Target, arsenate reductase from Thermobifida halotolerans: MAEFDLLLATGMRAVARPEPSRLRLALDPAHESAARDLADRESRCCPFFTFAFTRYGGRLLVEVSVPDPRVPVLDALADRAVAVLRGASR

Starting antibody Fv, numbered sequentially along each chain: VH: QVQLLESGGGLVQPGGSLRLSCAASGFTSKYDTMSWVRQAPGKGLEWVSGIDANGYFIYYADSVKGRFTISRDNSKNTLYLQMNSLRAEDTAVYYCARRVVFEGGNRIREYWGQGTLVTVSS VL: QSVLTQPPSASGTPGQRVTISCSGSSSNIGRYDVSWYQQLPGTAPKLLIYKNNKRSSGVPDRFSGSKSGTSASLAISGLQSEDEADYYCSAEDSSLDAWVFGGGTKLTVL

This is the structural model for those sequences.
Amino acid sequence: MAEFDLLLATGMRAVARPEPSRLRLALDPAHESAARDLADRESRCCPFFTFAFTRYGGRLLVEVSVPDPRVPVLDALADRAVAVLRGASR
Amino acid sequence: QVQLLESGGGLVQPGGSLRLSCAASGFTSKYDTMSWVRQAPGKGLEWVSGIDANGYFIYYADSVKGRFTISRDNSKNTLYLQMNSLRAEDTAVYYCARRVVFEGGNRIREYWGQGTLVTVSS
Amino acid sequence: QSVLTQPPSASGTPGQRVTISCSGSSSNIGRYDVSWYQQLPGTAPKLLIYKNNKRSSGVPDRFSGSKSGTSASLAISGLQSEDEADYYCSAEDSSLDAWVFGGGTKLTVL
């Protein structure tokens, strides 16, 4: 949980949810190695998370995935991501 | 009731432009993806473009990159497709589609409009 | 020429079970969830299956989906005359950075 909050603080620009079990984040590409390290530590805490990193068009995209039974956990993380973006834009 | 209504189709010459609109009614969601999907006469479905709820994640099929621009105005709950440099192969019915991800439960709803016809012909 | 390959047609008689295949690659079906759509003549497509095997709201339980490796399958059991339609598979593709549809399968109920 604390690692996910730190991950969101690494310059998150956007959040999308293409499916209930998949959350897509746009992060600042300057922080890729820090973001990967935070994701690795969060996976050790909560091994049902899958993180996939893609660089595309000058963006760092992170997909966070869970098995179907864990979708409520991803809901909570998605809510935190939206709250961070709204707080940052004020 | 959620409804999608496309407009802006018509007859246009090659090289011309059109702007399609898709008015969404009903409710709003923070996790929706809106798309344009087209179907040429007698042919299958072709995904054209998509845009996420806040307009940051934008995608295009290779066949339309550089010619088409997707956008949305969330204050009007409306999706747009600006089509420039139109070609005969762009002739199709253009559908607006909306996939909404809800929190809690089992949790996709997908809505489609009835389509608007674009004809590119001399 | 579709990235996702479907047989162009399928047929069955009422009461039979019919399957429709969708063949992709590691960049699409091998990586992302499959959706299935039904299109009745003259109408917009309707979502049948999402996340490989979840039925959309209002879809009868005689429709089922499955995925193995880079292939997916739609099965229709207890075939009925109203099932006569075009069927499409769809998935995200990471190499195209886009969504793709299969070429479609016209199902005829004899």

The target site spans strands (A14 to A16, R22, R24 to A26, Y56, R59, L61, E63), a loop (R17 to S21) and an acidic helical surface (D68, D75, D79, beside A78 and V82). The heavy CDRs reach across all these parts, while the light chain forms salt bridges with target R22, R24 and D68. All structures and binding outcomes here come from computation, not measurement.

Heavy N54E/Y56F leaves predicted affinity about the same. In CDR-H2, heavy N54 only grazes target V15, and glutamate finds no steady partner. Heavy Y56 packs against target R13, A14, A26 and R59, while phenylalanine keeps only A14, suggesting that the wider contact is dispensable. The starting design remains the template.

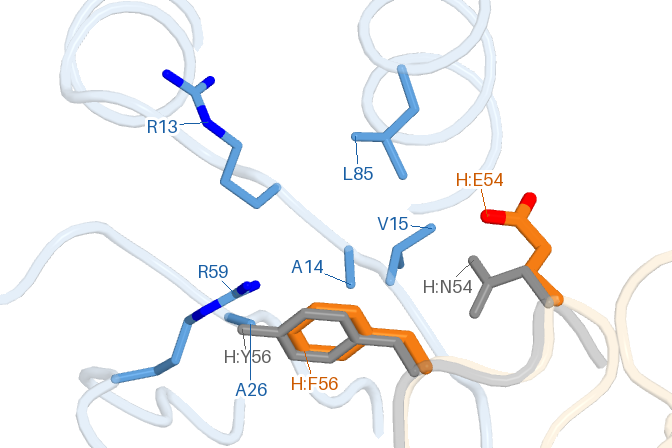
Heavy N54E/Y56F near target R13, A14, V15, A26 and R59, with old side chains gray, new ones orange and target residues blue. In every panel, a dashed line is a polar contact in that particular model; the text goes by what most predictions agree on, which may be fewer bonds.

Heavy Y56D with light R31S also makes little difference to predicted binding. The aspartate still touches target A14 and makes a backbone hydrogen bond with R59, so a ring seems optional here. Serine gives up light R31's faint CDR-L1 contact with target T54. Neither change is kept.

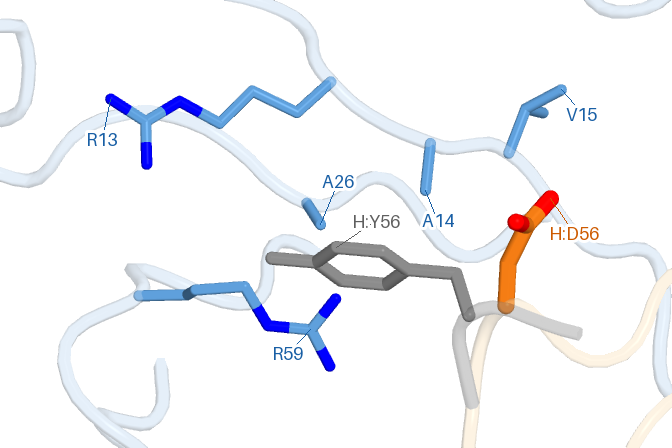
Heavy Y56D with target R13, A14, V15, A26 and R59.

With heavy F57Q/R107I, predicted affinity decreases sharply, and no reliable pose emerges. In the template, heavy F57 of CDR-H2 lies across target A14, V15, A16, R24, L25, A26 and L61, a largely nonpolar patch ill suited to an amide. Heavy R107 of CDR-H3 merely brushes target P20, so losing the ring is the likelier cause.

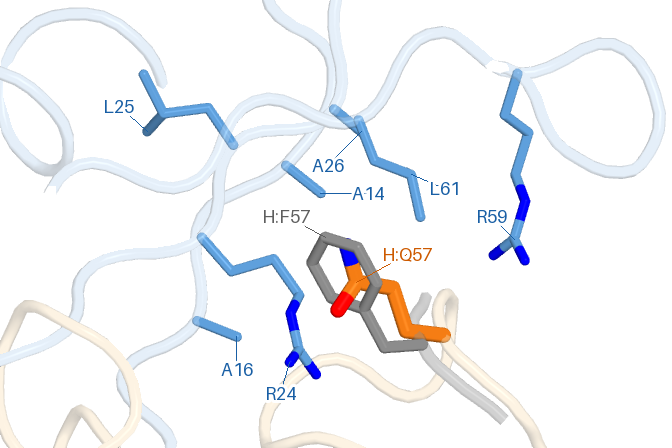
Heavy F57Q overlaid on the template pose, near target A14, A16, R24, A26 and L61.

Heavy F57A/R99K is predicted to diminish binding greatly, again without a dependable pose. A methyl group cannot cover the patch as phenylalanine does. The other change keeps a positive charge in CDR-H3, where heavy R99 only skims target P18 and E19, so suspicion again falls on position 57.

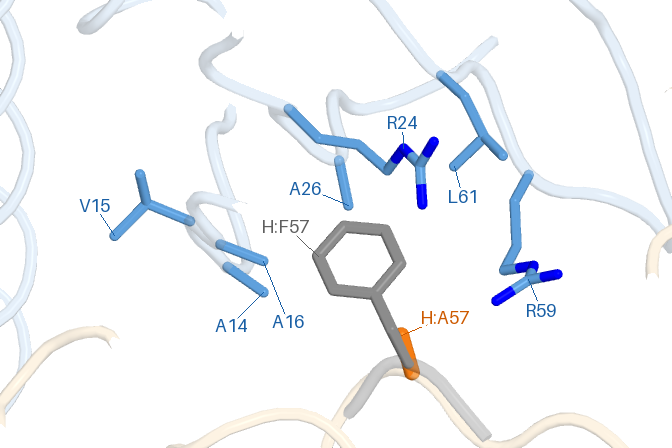
Heavy F57A overlaid on the template pose, near target A14, V15, A16, R24 and L61.

Heavy V101I with light D97H is predicted to boost binding greatly. In CDR-H3, isoleucine meets the same target residues as valine, R17, E19 and P20, and its extra carbon may fit that loop more snugly. In CDR-L3, histidine replaces a carboxylate with a ring against target Y56. Light R31 also gains a hydrogen bond to target T54 and a salt bridge with E63, while light Y32 hydrogen-bonds to target E63. Credit cannot be divided between the changes, and both enter the template.

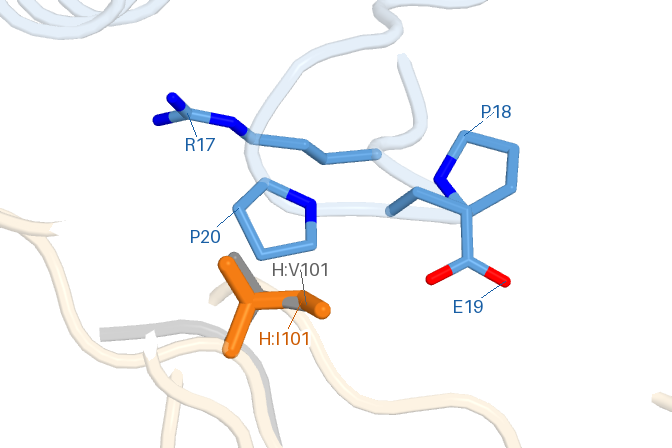
Heavy V101I against target R17, P18, E19 and P20.

Predicted affinity decreases steeply for heavy K30W/F57Y, which cannot be placed with confidence. Tryptophan removes the CDR-H1 salt bridge between heavy K30 and target D79, and tyrosine brings a hydroxyl to the nonpolar patch. Either could be responsible.

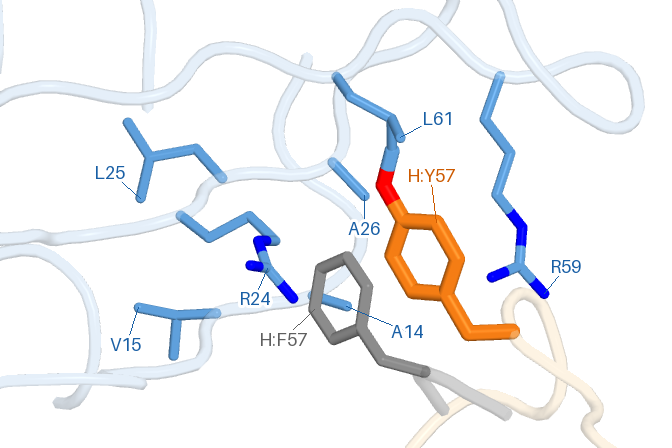
Heavy F57Y with target A14, V15, R24, L25, A26 and L61.

Heavy Y56V with light H97N is predicted to diminish binding. Valine preserves the tyrosine's contact with target A14 and its backbone hydrogen bond with R59, and asparagine still touches target Y56. However, the salt bridge from light R31 to target E63 disappears. That loss, or poorer packing without the histidine ring, may explain the result.

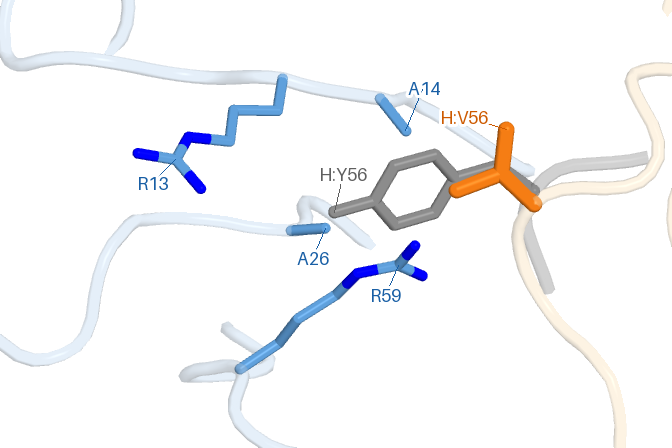
Heavy Y56V with target R13, A14, A26 and R59.

For heavy Y31H/Y56V, predicted affinity decreases. In CDR-H1, heavy Y31 packs against target R17, A78 and V82 and hydrogen-bonds to the A78 backbone. The smaller histidine reaches only R17. Valine keeps target A14 but loses the R59 bond, and light R31 loses its bonds to target T54 and E63. Retreat from the helix is a plausible cost, though valine may contribute.

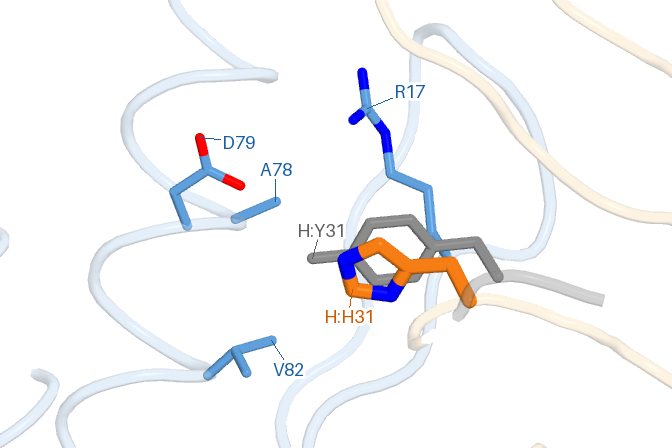
Heavy Y31H with target R17, A78, D79 and V82.

Heavy G105D with light Y32F leaves predicted affinity essentially level. Heavy G105 of CDR-H3 hardly reaches target P20 and V71, and aspartate makes no lasting contact. Phenylalanine stays against target R22 but cannot hydrogen-bond to E63, and light R31's salt bridge to that residue also goes. These links to E63 therefore seem less than essential. The template stands.

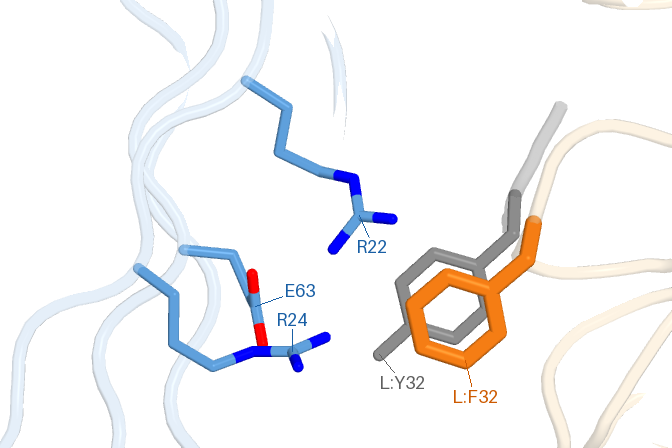
Light Y32F with target R22, R24 and E63.

Predicted affinity increases with heavy Y56Q and light W99H. Glutamine retains the contact with target A14 and the backbone hydrogen bond with R59. In CDR-L3, light W99 only grazes target R24, and histidine has no steady partner. The contacts do not explain the gain. This mutant becomes the template.

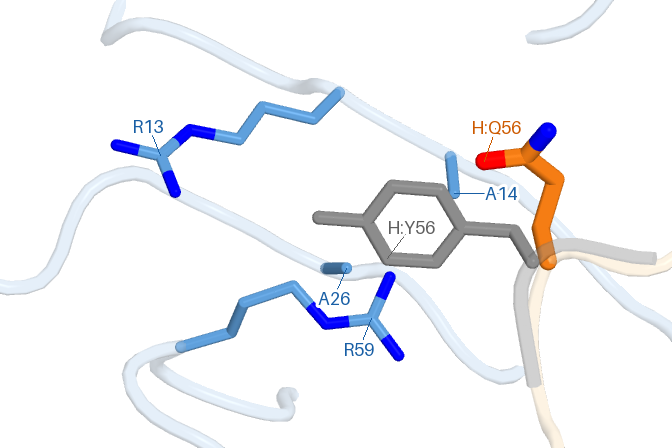
Heavy Y56Q with target R13, A14, A26 and R59.

Heavy N54D/I108E is predicted to diminish binding severely. The antibody adopts a different pose, in which heavy D54 leaves the vicinity of target V15, packs against P18 and R24, and forms salt bridges with R22 and R24. In CDR-H3, heavy I108 had packed on target P20, but glutamate holds nothing. The new ion pairs apparently cannot make up for the original fit.

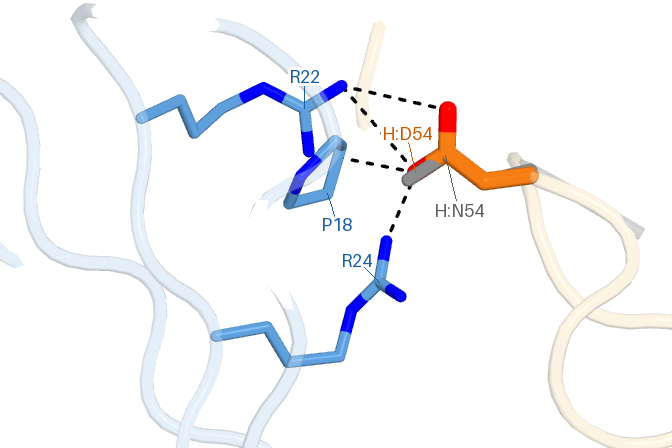
Heavy N54D near target P18, R22 and R24, with the template overlaid on the mutant pose.

Heavy Y31F/E103Y is predicted to boost binding. In this template heavy Y31 touches only target R17, whereas phenylalanine packs against V15, A16, R17, A78 and V82, a mostly nonpolar set. In CDR-H3, heavy E103 sits close to the like charge of target D79. Tyrosine removes that likely repulsion, packs on target D75 and D79, and hydrogen-bonds to D79. Either change could help, and both join the template.

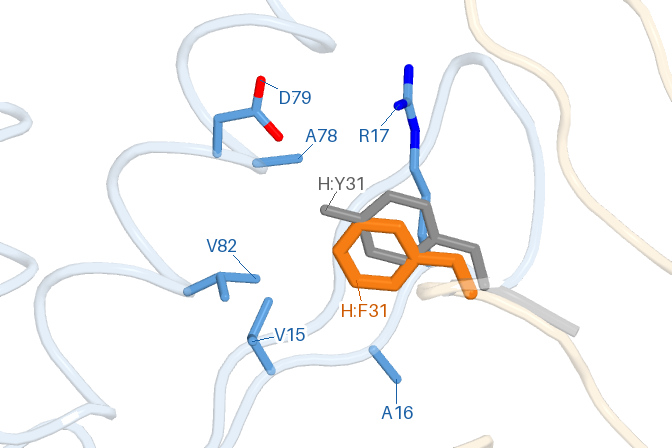
Heavy Y31F with target V15, A16, R17, A78 and V82.

Predicted binding holds roughly steady for heavy I108M with light E92Q. Methionine loosens the contact with target P20. In CDR-L3, glutamine trades salt bridges with target R22 and R24 for a hydrogen bond to R24, but also removes a negative charge near E63. Elsewhere, salt bridges to target E19 and D68 vanish as contacts with V71 and R22 appear. Gains and losses may cancel, and the template is unchanged.

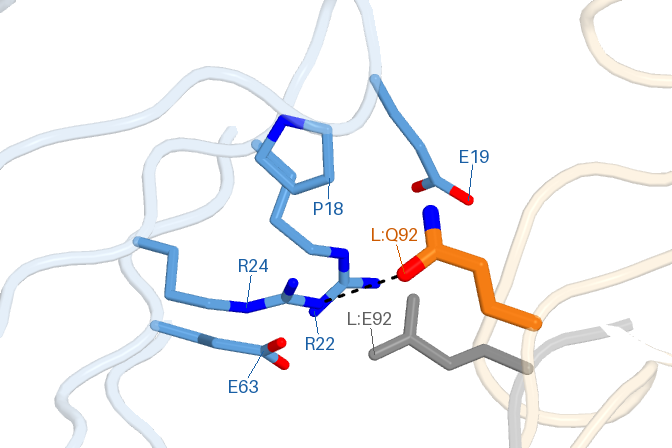
Light E92Q with target E19, R22, R24 and E63.

With heavy F31D/R99H, predicted affinity decreases drastically and the pose becomes uncertain. Aspartate puts a charge where the ring packed between target V15 and V82. Histidine, shorter and mostly neutral, is a poor substitute in the salt bridge that heavy R99 now makes with target E19. Both changes are plausible causes.

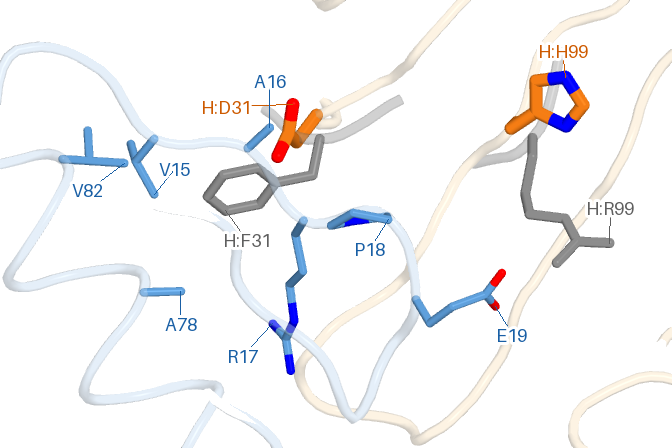
Heavy F31D/R99H overlaid on the template pose, near target V15, R17, E19, A78 and V82.

Heavy F57M with light R31W is predicted to diminish binding greatly. Methionine covers most of the phenylalanine's patch but misses target L61. Tryptophan packs on target A52, which the arginine only brushed, and light Y32 loses its hydrogen bond to target E63. A flexible chain may be no substitute for a flat ring, although the bulky tryptophan could share the blame.

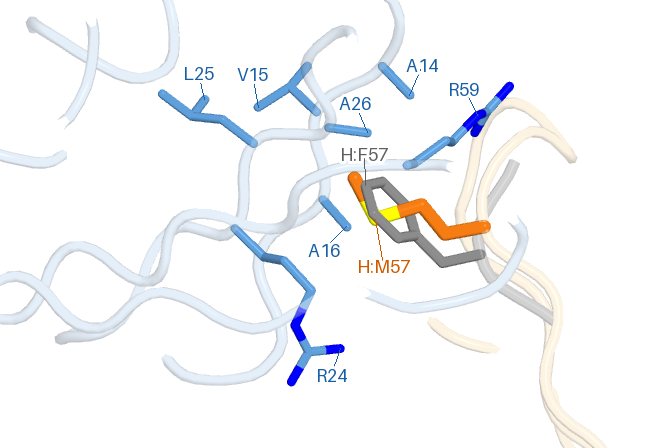
Heavy F57M with target A14, V15, A16, R24, L25 and A26.

Heavy F57G/G105E brings a large decrease in predicted affinity. Glycine keeps only a faint touch on target A14, and glutamate finds no steady partner. Heavy Q56, Y59 and Y60 gain contacts with target R59, L61 and Y56, respectively, but these apparently cannot replace the ring.

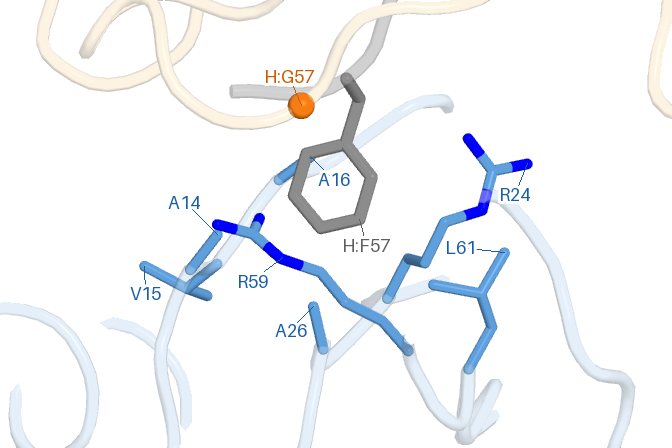
Heavy F57G with target A14, V15, A16, R24, A26 and L61.

The best design carries heavy Y31F/Y56Q/V101I/E103Y and light D97H/W99H. Its interface is modelled with confidence, and its predicted affinity is far above that of the start.

Final sequence: VH: QVQLLESGGGLVQPGGSLRLSCAASGFTSKFDTMSWVRQAPGKGLEWVSGIDANGQFIYYADSVKGRFTISRDNSKNTLYLQMNSLRAEDTAVYYCARRVIFYGGNRIREYWGQGTLVTVSS VL: QSVLTQPPSASGTPGQRVTISCSGSSSNIGRYDVSWYQQLPGTAPKLLIYKNNKRSSGVPDRFSGSKSGTSASLAISGLQSEDEADYYCSAEDSSLHAHVFGGGTKLTVL

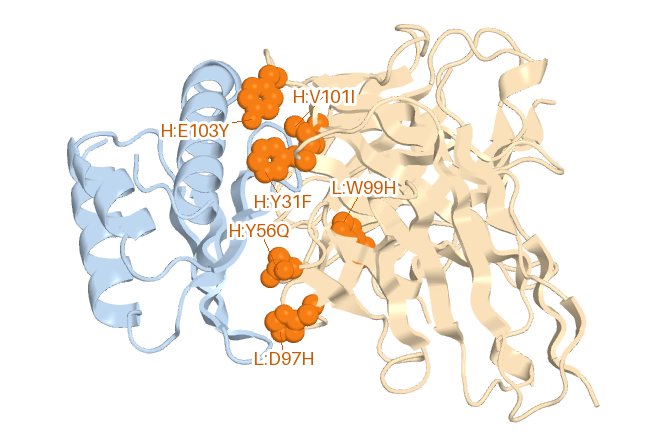
The final complex, target pale blue and antibody pale orange, with changed side chains as orange spheres.

The predictions favor phenylalanine at heavy 57, over the target's nonpolar strand patch, and at heavy 31, between target V15 and V82. They also favor isoleucine at heavy 101 on the target loop, a neutral hydrogen-bonding ring at heavy 103 beside target D79, and histidine at light 97 against target Y56. Heavy K30 and R99 and light K51 and K54 supply positive partners for target D79, E19 and D68. Heavy 56 accepts varied side chains, with glutamine in the best design, while light E92's salt bridges appear negotiable.

The changes to avoid are replacing heavy F57, putting a small polar or acidic residue at heavy 31, and making heavy 54 and 108 acidic together. Since every mutant pairs changes, these preferences for single positions remain inferences.